Redesigning a minibinder against a bacterial polyketide cyclase/dehydrase

A surface that mixes greasy and charged groups sets a binder two tasks: to cover the nonpolar parts, and to give the polar parts partners that compensate for the water they lose. The site on this bacterial polyketide cyclase/dehydrase is such a surface, with methionine, proline, leucine and phenylalanine lying among several glutamates and exposed stretches of backbone.

Target sequence: MASIRKDIEIDAPAAAVWDAVRDVGQIHTRFVPGFVTDTKLEEGARIVTFANGLVVRELILDLDEDRRRLAYAVSGSEMMSHHSASFEVVPEGEGRCRLVWIADFLPHEAAEPVGGMMTEGAAIMQAALGRKGGG

Starting binder, a helical minibinder of 81 residues: NRRKVMLIILKIIYLFSQLKNREKFLELMKELKKLGTKKDIEKAVSLAKNQYEYYKKNMSDEQKEEAKEYIKELEKMAKEK

Predicted starting complex, target first:
Amino acid sequence: MASIRKDIEIDAPAAAVWDAVRDVGQIHTRFVPGFVTDTKLEEGARIVTFANGLVVRELILDLDEDRRRLAYAVSGSEMMSHHSASFEVVPEGEGRCRLVWIADFLPHEAAEPVGGMMTEGAAIMQAALGRKGGG
Amino acid sequence: NRRKVMLIILKIIYLFSQLKNREKFLELMKELKKLGTKKDIEKAVSLAKNQYEYYKKNMSDEQKEEAKEYIKELEKMAKEK
């Protein structure tokens, strides 16, 4: 099973970052602008469109306000037979936090392209959620 | 199967953003031509063009020309399939 972890240091309070992460229908505006160009909500899922035209359906598995954790899974993929992922926001003192992004998936051969997308997404998340927003 | 073709397309798109490994890119294109339908190759063309538009602001003139050449190669493959 391929497993990728990104630890994203963000120059913003954990609560502010969580507010963006939990807003599951606005990832193209708040979370990963430009990298994702559209998000449409369905019952229990979101349809995510990337700038390159890829469209991915993500089931929202759990939204835990106390843990500041969102669990989701890609469904209906022709490429991946299994996918499960999460974002968790961990405070790191005043005004800073760490966004922990884990994805577990099959087949193992998807690790390189999925990892590349996660690296790009992580950079955008750090920039979008950090100090540029005044907070 | 379909999963293998989709993985090939994604790997092509990933390498397209890096533009550093022409030999591997050509290997993946050969596999796509062998295993993919015309429609699969046309999807790769569409994704590659969009990937170019997304990354071109960070490309040198040489990288832009290389990317355009890869897109032309994919378009030719789709036409011949």

Helix 1 of the binder lies across the target's Met79 loop and the helix bearing Glu112 and Pro113. Helix 3 meets the target around Asn52 and reaches toward Phe35 and Glu120. All structures and binding outcomes here are computed predictions, not measurements. Each candidate is made from the working design, the best one so far, and compared with it. Mutations always refer to the binder.

The first candidate, N50D, is expected to be a weaker binder. Asn50, on the binder's helix 3, hydrogen bonds to the backbone of the target's Asn52. Aspartate still rests against Asn52 and also touches Gly53, but the bond is gone, plausibly because a carboxylate cannot donate one as an amide can. A new hydrogen bond from the binder's Tyr55 to the target's Glu120 does not make up the difference, and Asn50 stays.

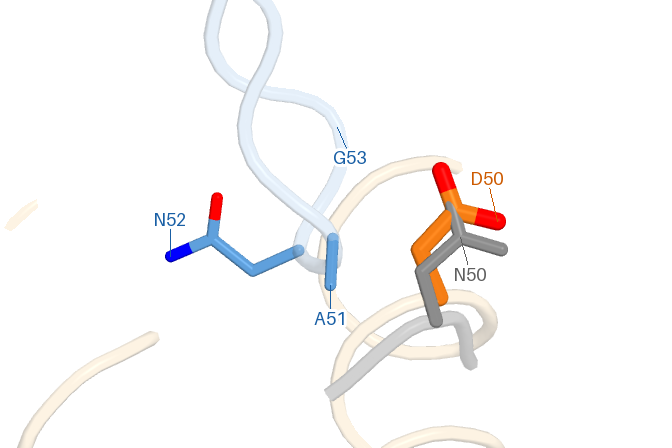
N50D near the target's Ala51, Asn52 and Gly53, with the old side chain in gray, the new one in orange and target residues in blue. Here and below, any dashes link polar atoms that lie close in one sampled model; the description keeps to bonds found in a majority of the models.

With L7N/L10A/Q51R, the design is expected to be a much weaker binder. On helix 1, Leu7 covers the target's Met79, Glu109 and Ala110, and Leu10 covers Met79 and Pro113. On helix 3, Gln51 hydrogen bonds to the target's Asn52. The candidate cannot be placed reliably on the target, so its contacts are unknown. Stripping out two leucines probably removes valuable nonpolar packing, but the three mutations cannot be judged separately, and none is kept.

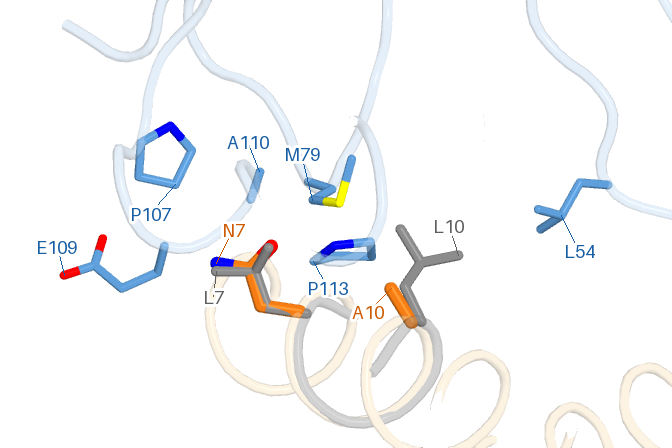
L7N/L10A, laid onto the earlier design's pose, near the target's Met79, Glu109, Ala110 and Pro113.

K11F is expected to make a much stronger binder. Lys11, on helix 1, lies against the target's Pro113, and phenylalanine keeps that contact while also packing against Glu112. A proline ring offers a hydrocarbon surface, which likely suits an uncharged, hydrophobic neighbor better than a flexible, charged lysine, even with glutamates nearby. This candidate becomes the working design.

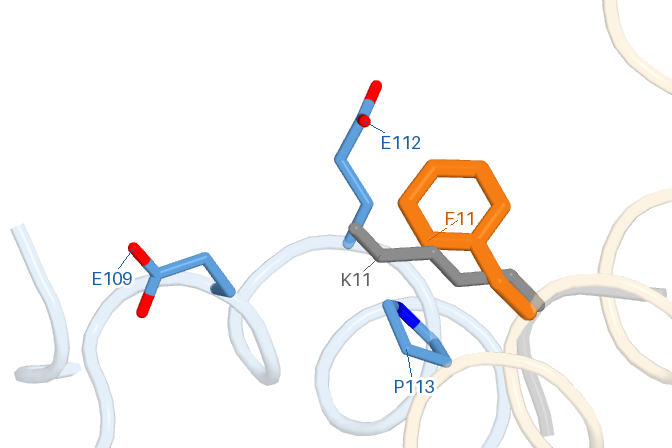
K11F beside the target's Glu109, Glu112 and Pro113.

Combining R3K/L10F/F11Y, all on helix 1, gives what is expected to be a far weaker binder. Arg3 packs against the target's Met79 and Pro107, whereas lysine only grazes the region from Ser77 to Ser81. Phe10 retains the leucine's contacts with Met79 and Pro113 and extends to Leu54, Val114 and Met117, while Tyr11 adds a hydrogen bond to Glu112. Elsewhere, the binder's Tyr54 stops packing against the target's Glu120. The loosened position 3 or the extra bulk at position 10 could be responsible, but this candidate cannot tell us which. Despite its added contacts, it is dropped.

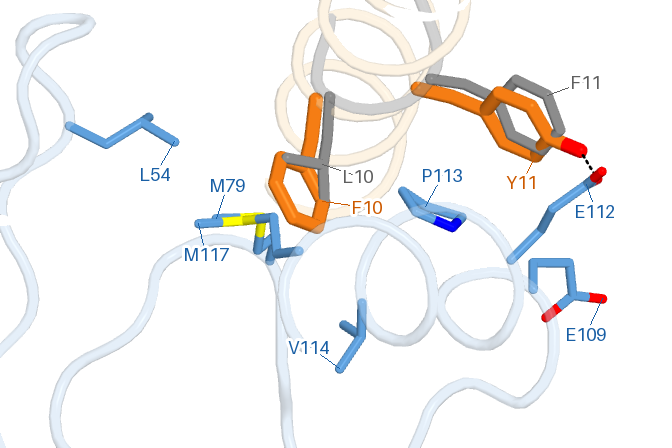
L10F/F11Y among the target's Leu54, Met79, Glu112, Pro113, Val114 and Met117.

The N21D candidate is expected to be a weaker binder. Position 21 sits in a loop of the binder, where neither asparagine nor aspartate makes lasting contact with the target. The contacts do not explain this result, and Asn21 is retained.

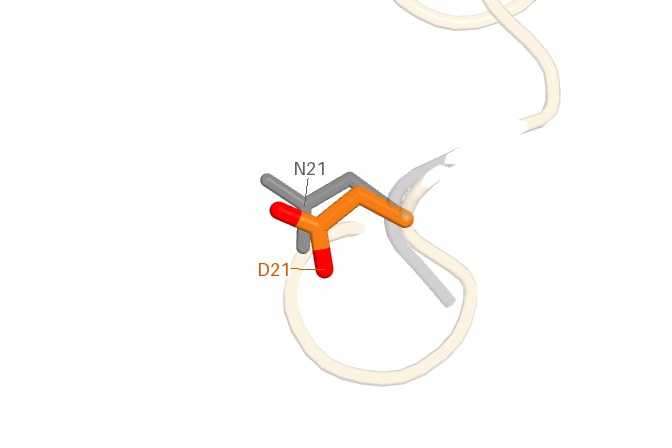
N21D, with no target residue close enough to be drawn.

N58R yields a design that is expected to be a stronger binder. Asn58, on helix 3, has no stable partner on the target. The longer, positively charged arginine forms a salt bridge with the target's Glu120, and this is the likely source of the gain. A position just out of reach can join the interface when given enough length and a complementary charge. Arg58 enters the working design.

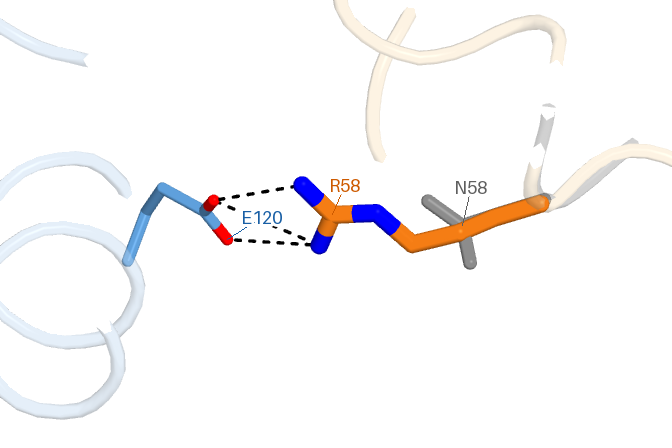
N58R and the target's Glu120.

After K34E, the design is expected to be an equally strong binder, or close to it. Position 34, on helix 2, does not engage the target with either side chain, which fits the lack of response to a reversed charge. The working design is unchanged.

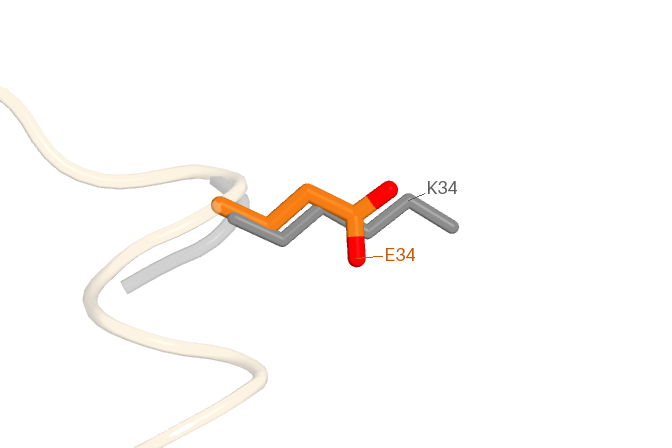
K34E, with no target residue near enough to show.

The candidate carrying Y54L is expected to be a much weaker binder. Tyr54, on helix 3, packs against the target's Phe35, Ala51 and Glu120 and hydrogen bonds to Glu120. Leucine reaches only Ala51 and Asn52, and the binder's Gln51 also loses its packing against Asn52. A shorter, wholly nonpolar side chain apparently cannot serve a spot that combines a hydrophobic surface with a carboxylate. Tyr54 stays.

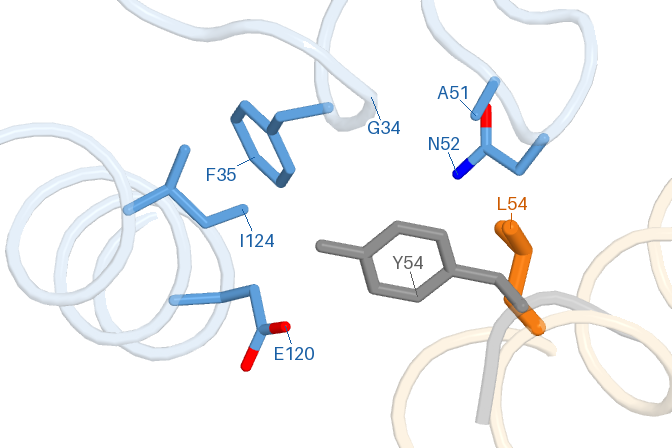
Y54L near the target's Phe35, Ala51, Asn52 and Glu120.

R3L is expected to produce a weaker binder. Near the start of helix 1, Arg3 packs against the target's Met79 and Pro107, and in the current model it also hydrogen bonds to the backbone of Met79. Leucine preserves the packing but cannot make that bond, and the binder's Leu7 loses touch with Met79. Arginine seems to do two jobs, packing with its carbon chain and bonding with its tip, so it is kept.

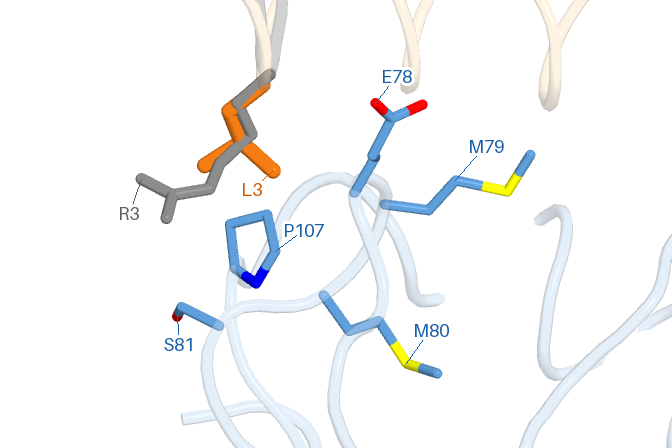
R3L beside the target's Glu78, Met79 and Pro107.

With L7D, the design is expected to be a far weaker binder. Leu7, on helix 1, sits on a nonpolar patch formed by the target's Met79, Pro107 and Ala110. With aspartate there, no dependable model of the complex emerges. Burying a carboxylate on this patch, close to the target's Glu109, would probably be costly. The result agrees with the earlier candidate that included a polar asparagine here, and Leu7 remains.

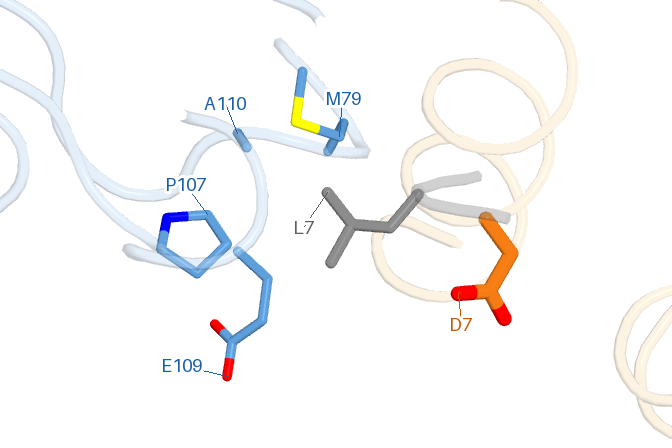
L7D, laid onto the earlier design's pose, near the target's Met79, Pro107, Glu109 and Ala110.

Y55D gives a candidate that is expected to be a binder of similar strength. Tyr55, on helix 3, leans on the target's Glu120, while aspartate makes no consistent contact. That packing appears to contribute little, a reminder that touching the target does not make a residue essential. With nothing gained, Tyr55 is left in place.

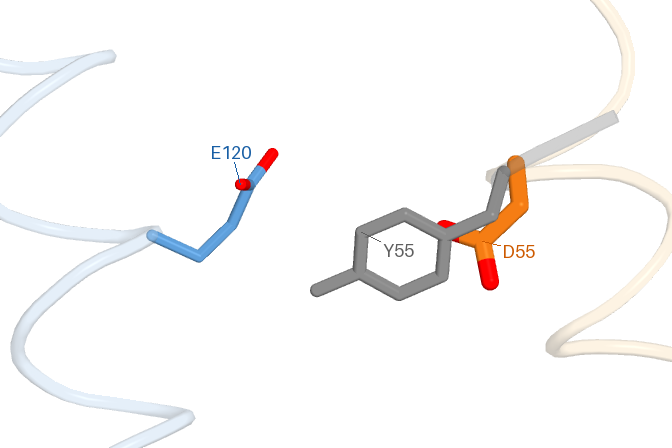
Y55D and the target's Glu120.

On its own, F11Y is expected to be neither a stronger nor a weaker binder. Tyrosine packs against the target's Glu112 and Pro113 as phenylalanine does, and adds a hydrogen bond to Glu112. That bond may merely replace ones that both groups would make with water. The result also suggests that the loss with R3K/L10F/F11Y came from one or both of the other mutations. Phe11 stays.

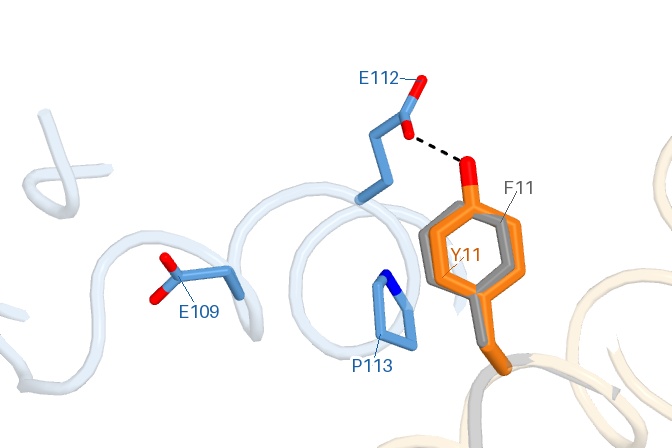
F11Y beside the target's Glu109, Glu112 and Pro113.

Y54F is expected to be a much weaker binder. Phenylalanine keeps the ring's packing against the target's Phe35, Ala51 and Glu120, and the only contact lost is the hydrogen bond to Glu120. This isolates the hydroxyl and points to that bond as central to the role of Tyr54, which is retained. Compare position 11, where the same hydroxyl makes no clear difference: the worth of a hydrogen bond depends on its surroundings.

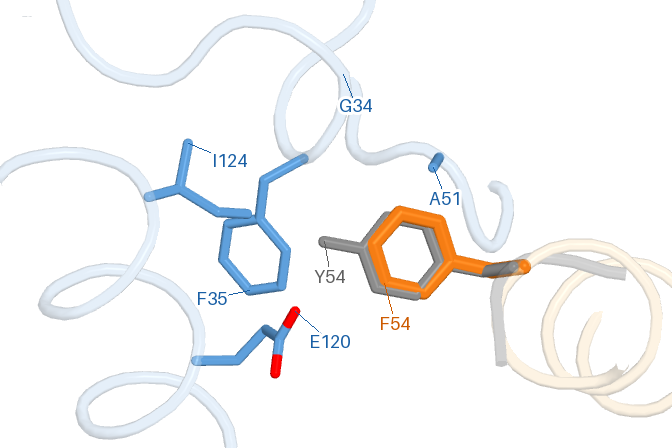
Y54F near the target's Phe35, Ala51 and Glu120.

Y54K, too, is expected to give a far weaker binder. Lysine could in principle pair with the target's Glu120, but the prediction finds no reliable way to seat this candidate. A flexible amine is probably a poor substitute for a rigid ring that lies on Phe35 and Ala51 while holding a hydrogen bond donor in place. The working design keeps its tyrosine.

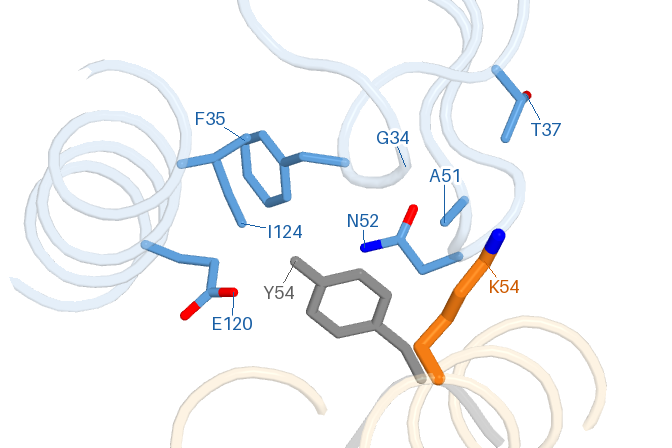
Y54K, laid onto the earlier design's pose, near the target's Phe35, Ala51 and Glu120.

The Y14H/F25M/K76E candidate is expected to be a stronger binder. Tyr14, on helix 1, packs against the target's Glu112, Pro113 and Gly116. The smaller histidine gives up Gly116, keeps the other contacts and gains a hydrogen bond to Glu112. Position 25 on helix 2 and position 76 on helix 4 have no sustained contact with the target before or after. The new bond is a plausible explanation, but the other mutations could act through the binder's fold or charge, so the credit belongs to the set. All three pass into the working design.

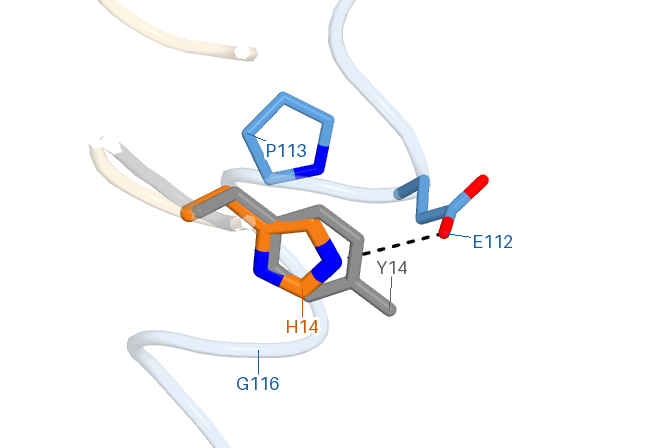
Y14H beside the target's Glu112, Pro113 and Gly116.

With F11V, the design is expected to be about as strong a binder as before. Valine holds on to the target's Pro113 but no longer reaches Glu112, and the binder's His14 loses its hydrogen bond to that glutamate. In exchange, the binder's Leu7 touches Glu109, its Leu10 touches Leu54, and its Lys24 forms a salt bridge with Glu112. These shifts may offset one another. Position 11 thus seems to need an uncharged side chain against Pro113, though not necessarily an aromatic one. Phe11 is kept.

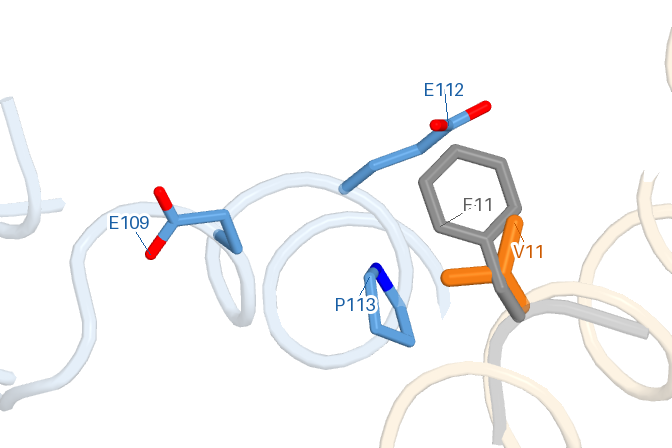
F11V beside the target's Glu109, Glu112 and Pro113.

E65A is expected to leave the binder's strength essentially unchanged. Position 65 lies on helix 4, and neither glutamate nor alanine holds a contact with the target, so there is little at the interface to gain or lose. The mutation is not adopted.

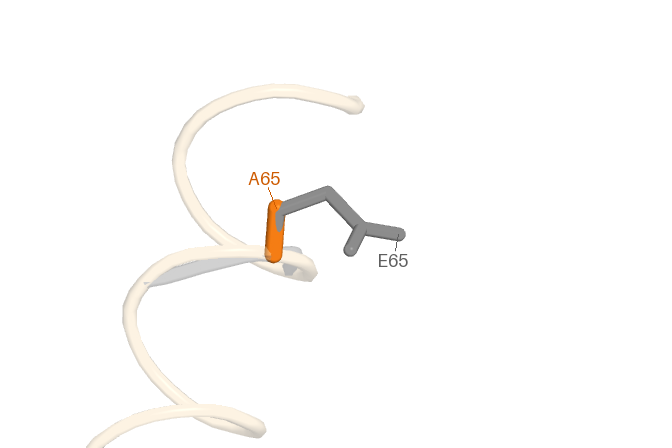
E65A, with no target residue within drawing distance.

The Q18H candidate is expected to be a comparable binder. Gln18, on helix 1, only brushes the target's Glu112, and histidine makes no persistent contact. So marginal an interaction seems to count for little, and Gln18 stays.

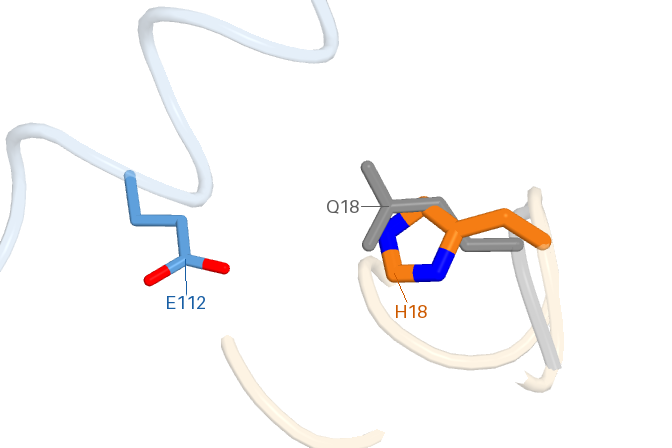
Q18H and the target's Glu112.

The best design overall carries K11F/Y14H/F25M/N58R/K76E. It is expected to be a much stronger binder than the starting design, and its interface is predicted with confidence.

Final binder: NRRKVMLIILFIIHLFSQLKNREKMLELMKELKKLGTKKDIEKAVSLAKNQYEYYKKRMSDEQKEEAKEYIKELEEMAKEK

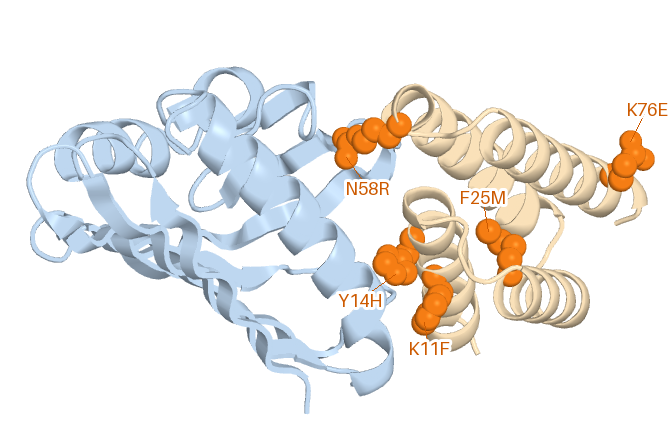
The final complex, with the target in pale blue, the binder in pale orange and side chains that differ from the start as orange spheres.

For this target, the predictions favor a binder whose helix 1 presents a nonpolar face to the target's Met79, Pro107, Ala110 and Pro113. That means leucine at binder position 7 and an uncharged residue at 11, where phenylalanine, tyrosine and valine fare alike. Leu10 completes this face, though it is never varied alone. At one end, Arg3 is favored for combining packing with a hydrogen bond to the target's Met79 backbone. At the other, His14 bonds to the target's Glu112, although its benefit is seen only alongside two other mutations.

On helix 3, the predictions favor precise polar partners: tyrosine at 54, with its ring on the target's Phe35 and Ala51 and its hydroxyl on Glu120, arginine at 58 to pair with the same glutamate, and asparagine at 50 to bond with the target's Asn52 backbone. Binder positions 18, 34, 55 and 65 tolerate the substitutions tried. The models argue against aspartate at 7, 21 or 50, lysine at 11, leucine at 3 and, emphatically, leucine, lysine or even phenylalanine in place of Tyr54.